Our target is the UPF0102 protein A2243_00370, from unclassified Candidatus Omnitrophota.

Here is the target sequence: MTFQRKKLGKEGEEAAVKFLVSNGYKIIKKNFRNYLGEIDIIAEDKDTICFVEVKTRSSDQYDSPFEAVSPKKQVKITRVAVSYLQSIDKMEAKARFDVIGIDYEKEGKERISIVKDAFEAQY

And here is the starting minibinder: MKSLMYRLFESMTIEEFADMLLELFPPDSGFTLDDIEERFLEDPDIDPEEFRRRFREVRRAVEERRRRR

The two are predicted to dock like this:
Amino acid sequence: MTFQRKKLGKEGEEAAVKFLVSNGYKIIKKNFRNYLGEIDIIAEDKDTICFVEVKTRSSDQYDSPFEAVSPKKQVKITRVAVSYLQSIDKMEAKARFDVIGIDYEKEGKERISIVKDAFEAQY
Amino acid sequence: MKSLMYRLFESMTIEEFADMLLELFPPDSGFTLDDIEERFLEDPDIDPEEFRRRFREVRRAVEERRRRR
Repeated sequence: MTFQRKKLGKEGEEAAVKFLVSNGYKIIKKNFRNYLGEIDIIAEDKDTICFVEVKTRSSDQYDSPFEAVSPKKQVKITRVAVSYLQSIDKMEAKARFDVIGIDYEKEGKERISIVKDAFEAQY
Repeated sequence: MKSLMYRLFESMTIEEFADMLLELFPPDSGFTLDDIEERFLEDPDIDPEEFRRRFREVRRAVEERRRRR
């Protein structure tokens, strides 16, 4: 992984957290990880636990659509999410998978968008 | 919206769901299949008759896999 991509990923996750809080979400976990994989952000939107994937891109990719979360990634995220819910004794919880896209413009401005319920659980 | 776990239960085969439960609740975890069933049935969006029928098959699949391990 290149240094620039790691730096953009960290900055993107921080921006995503601020965006979520400003939109009324409560942050539960950041960079959650277990032996099944990682989830960028776990948050609560009212009565729903949201497993959030953060995607970033630089200004040279601005006019391209964000890549969809691949089916394999959907399975990995789902497995981590289920394991998380089990670990907090909330297997009955309402939950969904959200995706935040962040575009960084050349002058350091950012545009943030969210797709709620971006994909269905795949196991 | 139904719970995440119930949506998975609806979309997966009996064998796939049994494998998931063993991954989440290994035999030495202290949870029983009765505990798991009780938790699912607490969700008011679940059809209890259909769930119990299908969960009986899941129980058989889990117990068979536990004997192999």

Every structure and every binding outcome you will meet here comes from computation rather than experiment.

We begin by changing the binder's threonine 13 to serine and arginine 65 to lysine, which in silico should not alter affinity for the target. Position 13 sits in a loop and position 65 in the fourth helix, and neither makes steady contact with the target before or after. The starting sequence remains our working design.

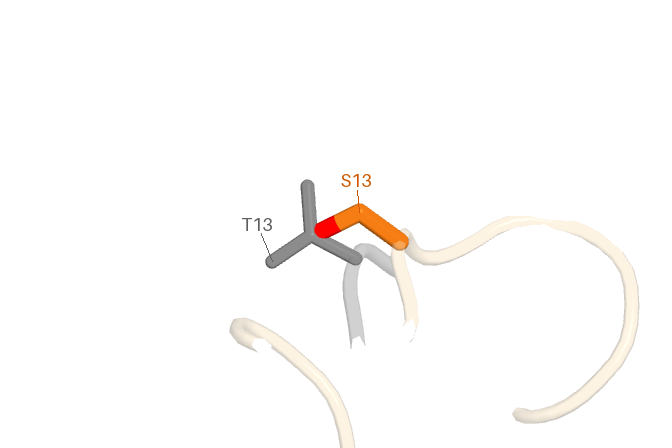
Threonine 13 to serine, with no target residue near enough to draw; in the close-ups, old side chains are gray, new ones orange and target residues blue. Only one of the repeated predictions is pictured each time, with dashes for its possible hydrogen bonds; some don't hold up in repeat predictions, and the text doesn't count them.

Next we change arginine 7 to histidine, and this is predicted to leave a far poorer binder. From the first helix, Arg7 forms a salt bridge with the target's Glu120 and a hydrogen bond to the backbone of its Ala95. Histidine is shorter and mostly uncharged, so it probably cannot do both jobs. The model no longer finds a reliable binding position, and we keep arginine.

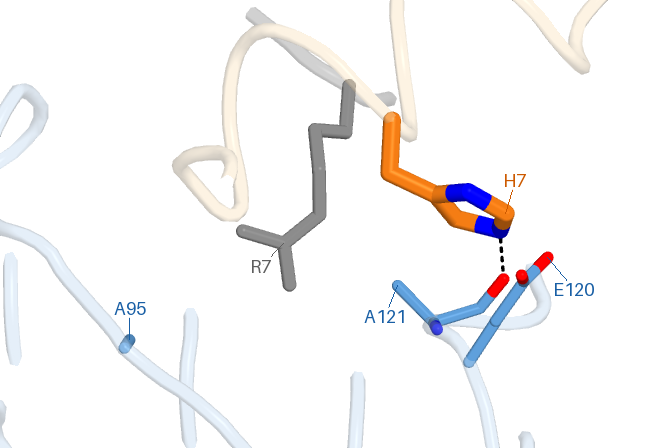
Arginine 7 to histidine, beside the target's Ala95, Glu120 and Ala121.

Now take leucine 4 to glutamine with phenylalanine 31 to tyrosine. Modeling suggests a large loss of affinity. Leu4, in the first helix, rests against the target's Leu85, Ala95 and Phe97, and its backbone hydrogen-bonds to that of Ala93. Phe31, in a loop, only grazes the target's Gln86. The new complex is too uncertain to read. A polar amide on that hydrophobic patch is the likelier culprit, but the pair is not separated, and we keep neither.

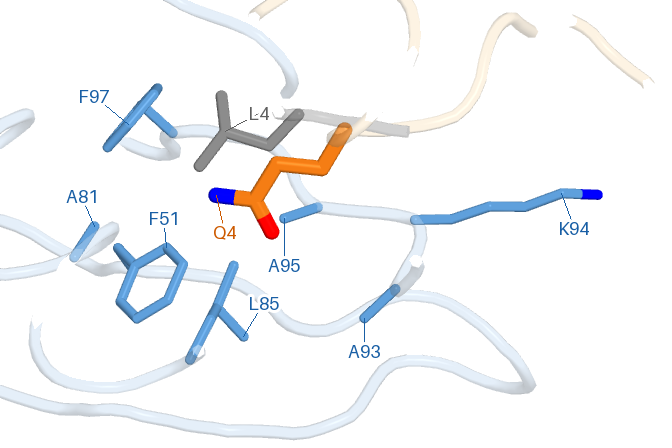
Leucine 4 to glutamine, overlaid on the earlier pose, near the target's Leu85, Ala93, Ala95 and Phe97.

Changing methionine 5 to isoleucine and methionine 20 to leucine should, in silico, lower affinity. Met5, in the first helix, lies against the target's Val82 and Met91, while Met20, in the second, meets its Tyr123. Both replacements are hydrophobic but branched and shorter, so shape may be the trouble. With no dependable placement to inspect, we cannot divide the blame. Both methionines stay.

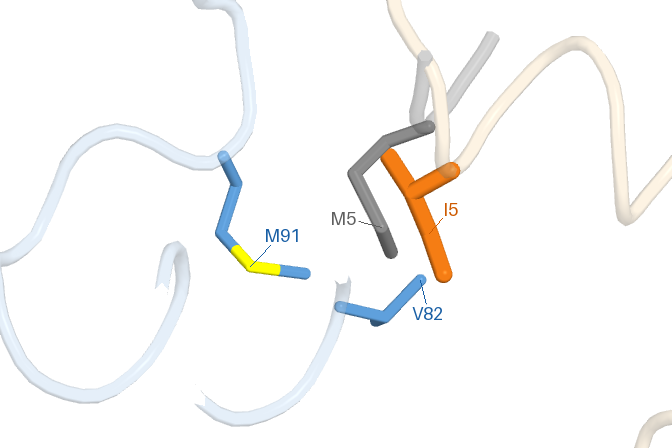
Methionine 5 to isoleucine, with the target's Val82 and Met91.

What about glutamate 23 to alanine? Against the working design, predicted binding is essentially unchanged. Glu23, in the second helix, makes a salt bridge with the target's Arg79 and a hydrogen bond to its Tyr123, and alanine loses both. Perhaps water satisfies those groups just as well. With nothing gained, we leave the glutamate in place.

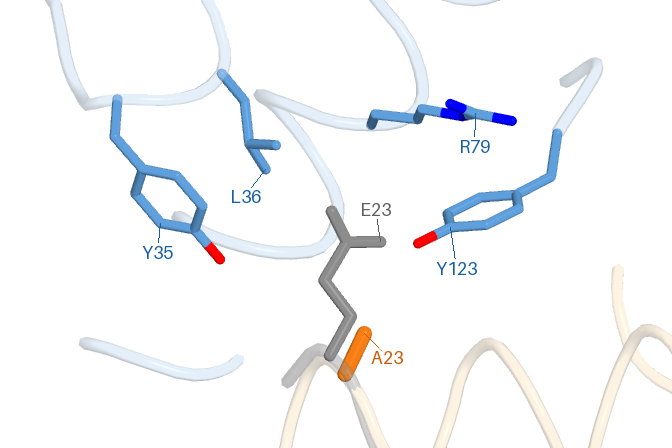
Glutamate 23 to alanine, near the target's Arg79 and Tyr123.

We turn to methionine 5 to phenylalanine, on its own, and modeling suggests the binder gains affinity. The ring keeps methionine's contacts with the target's Val82 and Met91 and adds Leu85, while the binder's neighboring Leu4 picks up Val82. A broad nonpolar ring seems to cover this patch more fully than a slender chain does. This becomes the working design.

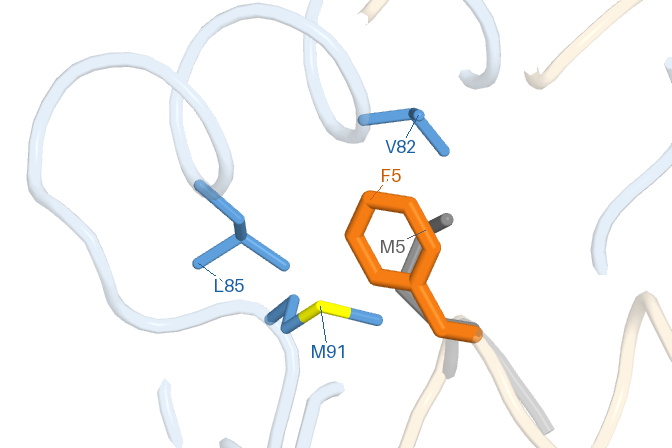
Methionine 5 to phenylalanine, with the target's Val82, Leu85 and Met91.

From there, leucine 4 to methionine with phenylalanine 40 to tyrosine should lower the computed affinity. The binder shifts on the target. Met4 keeps the target's Val82, but trades Leu85, Ala95, Phe97 and the Ala93 backbone bond for contact with Ala121 and a backbone bond to Tyr123. In the third helix, Tyr40 keeps phenylalanine's contact with the target's Met91 and adds a hydrogen bond to Gln86. Meanwhile, the binder's Arg7 loses both its salt bridge and its hydrogen bond. The new contacts apparently fail to repay the old, so we drop the pair.

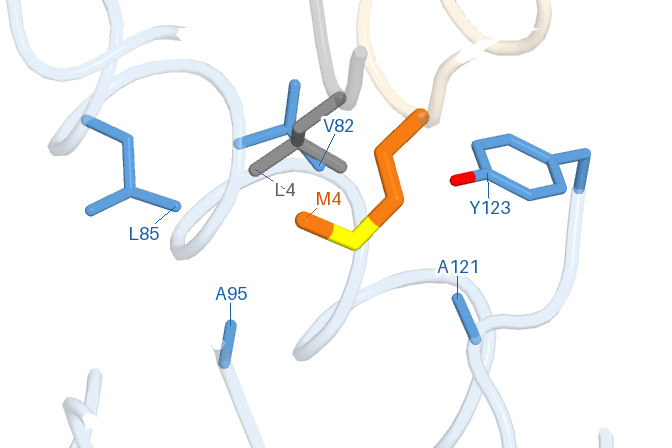
Leucine 4 to methionine, with the old binder overlaid on the new pose, among the target's Val82, Leu85, Ala95, Ala121 and Tyr123.

Isoleucine 36 to tyrosine is predicted to leave the binder about as good as the working design. From the third helix, isoleucine just brushes the target's Met91, whereas the larger ring settles against it. Elsewhere, contacts come and go: the binder's Leu4 gains the target's Ala81 but loses Ala95 and the Ala93 backbone bond, and Phe5 loses Val82. These may simply cancel, and we stay with isoleucine.

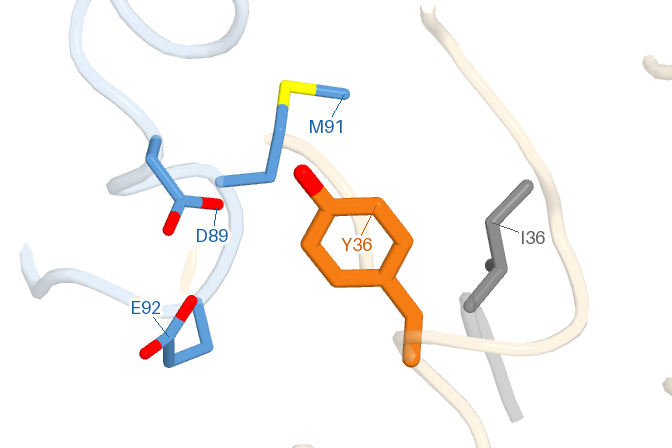
Isoleucine 36 to tyrosine, near the target's Asp89, Met91 and Glu92.

With methionine 20 to tryptophan and arginine 39 to tyrosine, modeling suggests the binder loses a great deal of affinity. In the working design, Arg39 reaches from the third helix to a target loop, forming salt bridges with Asp89 and Glu92, hydrogen-bonding to the Asp89 backbone and leaning on Met91. Tyrosine cannot supply that charge, and tryptophan may crowd the target's Tyr123 where Met20 sat. Either could explain why no convincing complex emerges. We discard both.

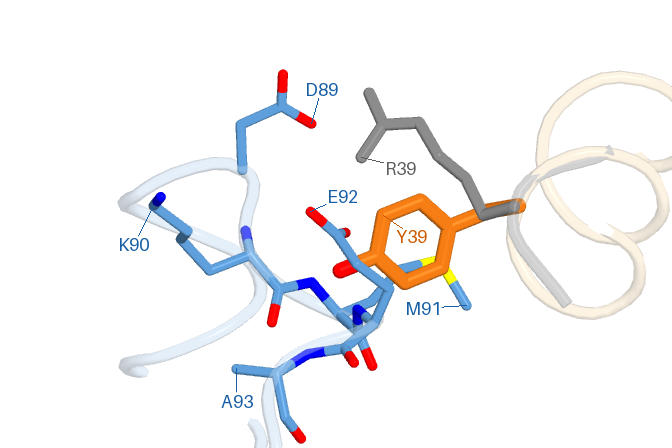
Arginine 39 to tyrosine, overlaid on the earlier pose, beside the target's Asp89, Met91 and Glu92.

Now consider methionine 20 to isoleucine with leucine 24 to tryptophan. In silico, affinity should fall sharply. Both sit in the second helix, Met20 against the target's Tyr123 and Leu24 against its Val82 and Ser83. Tryptophan may be too bulky for leucine's place, or isoleucine too short for methionine's. The model cannot place this binder with confidence, and the working design stands.

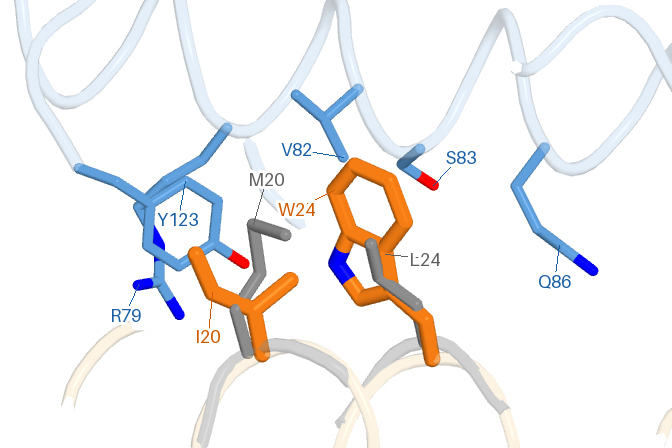
Leucine 24 to tryptophan and methionine 20 to isoleucine, overlaid on the earlier pose, with the target's Val82, Ser83 and Tyr123.

Arginine 7 to glutamine, together with arginine 39 to alanine, is predicted to give a poorer binder. Gln7 only skims the target's Ala95 and Ala121, and Ala39 hardly reaches its Glu92. The salt bridges and hydrogen bonds of both arginines are gone, and the binder's Phe5 also slips off the target's Leu85. Losing positive charge opposite acidic residues is a plausible cause, so we keep both arginines.

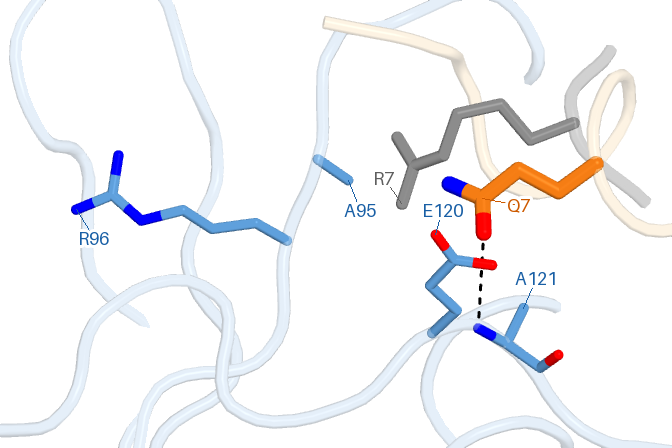
Arginine 7 to glutamine, near the target's Ala95, Glu120 and Ala121.

We change leucine 8 to isoleucine, and modeling suggests a steep drop in affinity. Leu8, in the first helix, nestles against the target's Thr78, Ala121 and Tyr123, but with isoleucine no trustworthy arrangement appears. The two have the same atoms, yet isoleucine branches right beside the backbone, which may spoil the fit or strain the helix. Leucine stays.

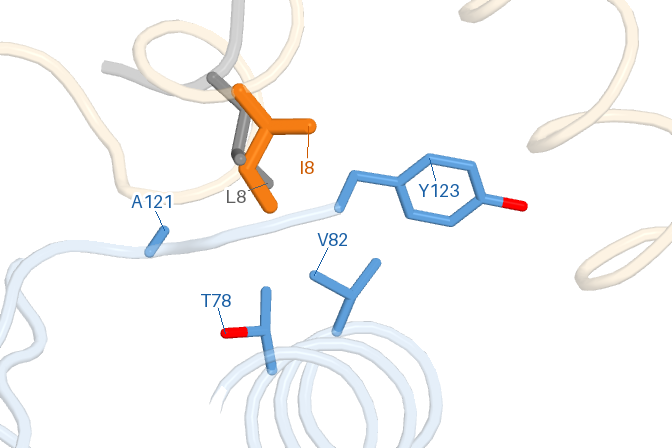
Leucine 8 to isoleucine, among the target's Thr78, Val82, Ala121 and Tyr123.

Methionine 20 to valine with phenylalanine 51 to alanine should greatly lower affinity in silico. Valine may fall short of the target's Tyr123, which Met20 touches. The binder's Phe51, in the fourth helix, has no lasting contact with the target, though removing its ring could loosen the binder's own fold. The binding position becomes uncertain, and we carry neither change forward.

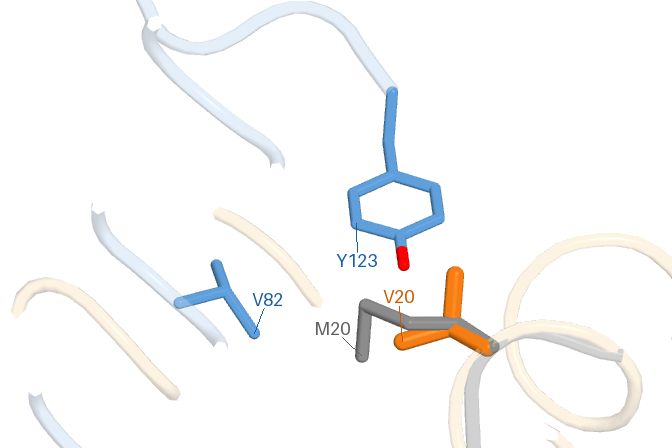
Methionine 20 to valine, overlaid on the earlier pose, with the target's Val82 and Tyr123.

Phenylalanine 5 to tyrosine with arginine 7 to glutamate is predicted to leave a much poorer binder. Tyrosine brings a hydroxyl to where Phe5 meets the target's nonpolar Val82, Leu85 and Met91. Glutamate puts a negative charge where Arg7 paired with the target's Glu120. Repulsion seems likely, although without a credible complex we cannot check, and tyrosine's share is unknown. We set both aside.

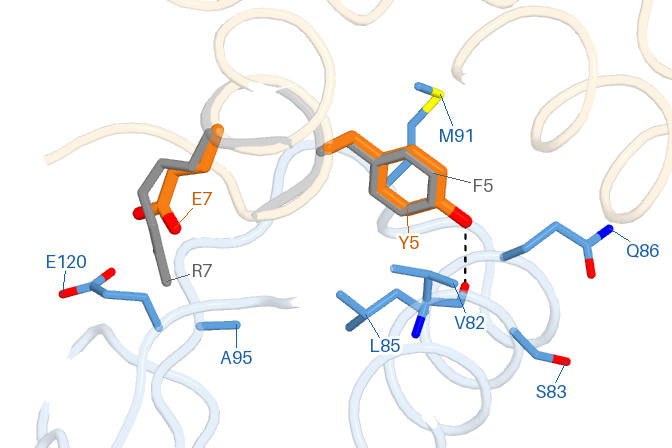
Phenylalanine 5 to tyrosine and arginine 7 to glutamate, with the target's Val82, Leu85, Met91, Ala95 and Glu120.

Upon changing phenylalanine 5 to valine and leucine 24 to asparagine, modeling suggests that much affinity is lost. Both original residues cover the target's Val82, with Phe5 extending to Leu85 and Met91, and Leu24 to Ser83. A smaller side chain and a polar one probably leave that surface poorly covered. The model settles on no clear placement, and we keep the originals.

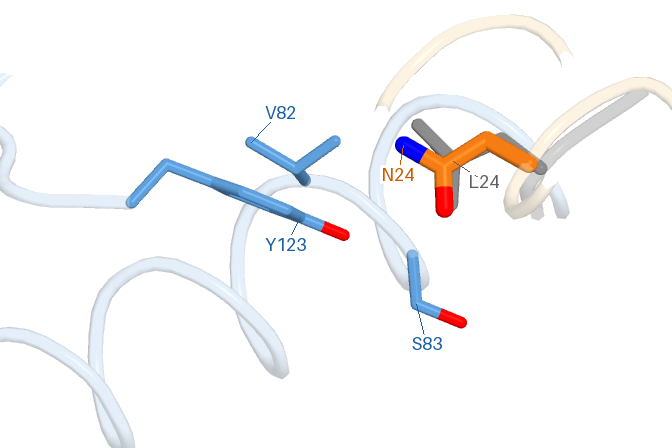
Leucine 24 to asparagine, overlaid on the earlier pose, near the target's Val82, Ser83 and Tyr123.

Next comes phenylalanine 25 to histidine, which in silico should lower affinity. This loop residue lies against the target's Gln86. Histidine keeps that contact and even adds a hydrogen bond, but the binder's Phe40 loses touch with the target's Met91. The smaller, more polar ring may support the surrounding packing less well, so we pass on it.

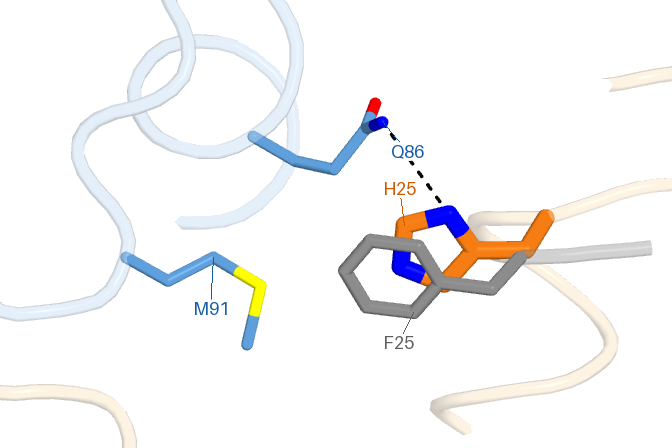
Phenylalanine 25 to histidine, with the target's Gln86 and Met91.

Phenylalanine 9 to methionine with phenylalanine 25 to tyrosine is predicted to make a far better binder than the working design. Position 9, in the first helix, has no steady target contact either way, and Tyr25 rests on the target's Gln86 just as phenylalanine did. The binder's Met1 gains the target's Lys94, and Leu24 gains Gln86. However, Leu4 loses Val82, Leu8 loses Thr78, and Glu23 loses its salt bridge to Arg79. These contacts do not explain so large a gain, and neither change can claim it alone. We adopt both.

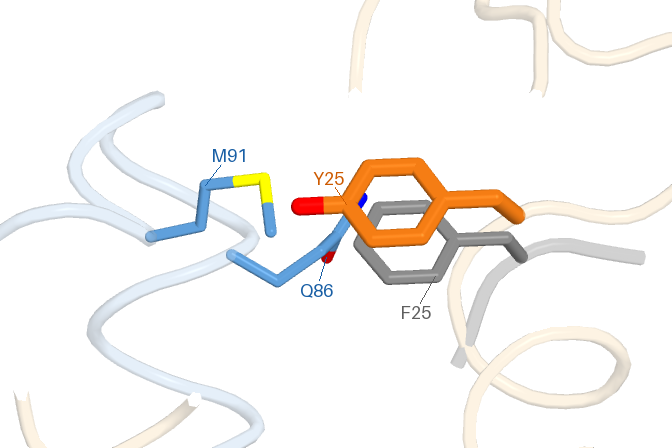
Phenylalanine 25 to tyrosine, with the target's Gln86 and Met91.

With glutamate 42 to leucine and phenylalanine 55 to tyrosine, modeling suggests the binder gains affinity. These positions, in the third and fourth helices, make no steady target contact before or after. Glu42 did lie near the target's like-charged Glu92 in the starting design, but that approach is absent from the working design, so the contacts leave this gain unexplained. We carry both forward.

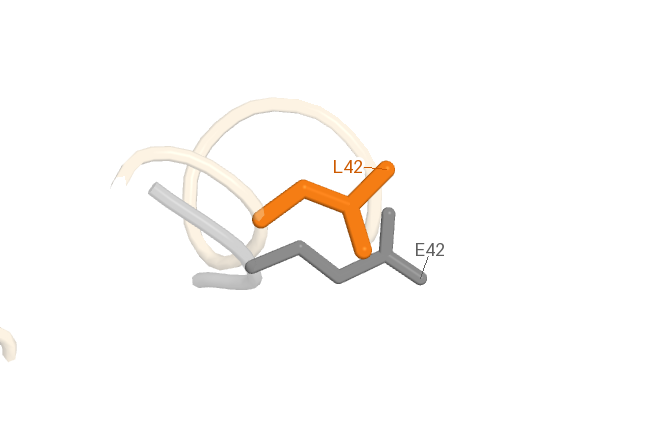
Glutamate 42 to leucine, with no target residue close enough to draw.

That gives us the best design overall, with a confidently modeled interface and far better predicted binding than the start. It carries Phe5, Met9, Tyr25, Leu42 and Tyr55.

Here is its sequence: MKSLFYRLMESMTIEEFADMLLELYPPDSGFTLDDIEERFLLDPDIDPEEFRRRYREVRRAVEERRRRR

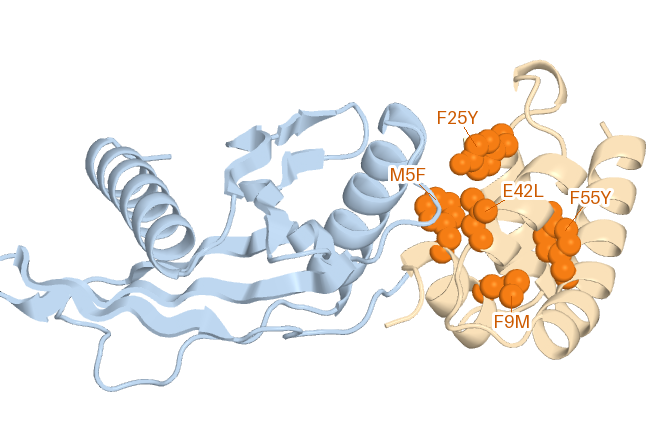
The whole final complex, with the target pale blue, the binder pale orange and side chains that differ from the start as orange spheres.

So what does this target want? The predictions favor well-fitted hydrophobic side chains on the binder's first helix: leucine at 4 against the target's Leu85, Ala95 and Phe97, phenylalanine at 5 against Val82, Leu85 and Met91, and leucine at 8 against Ala121 and Tyr123. They also favor methionine at 20 on Tyr123 and leucine at 24 on Val82, although we only ever change those two in combination. At 25, they prefer a large aromatic ring against Gln86, with tyrosine doing best alongside Met9.

Around that packing, the predictions favor arginine at 7, for the target's Glu120 and the Ala95 backbone, and arginine at 39, for Asp89 and Glu92. The evidence is firmer at 7, where we have a single change to go on. The salt bridge from the binder's Glu23 appears dispensable.

The predictions argue against removing those positive charges, putting polar side chains on the hydrophobic patch, using histidine at 25, or assuming that isoleucine can stand in for leucine at 8. And as position 25 shows, an extra hydrogen bond need not mean tighter predicted binding.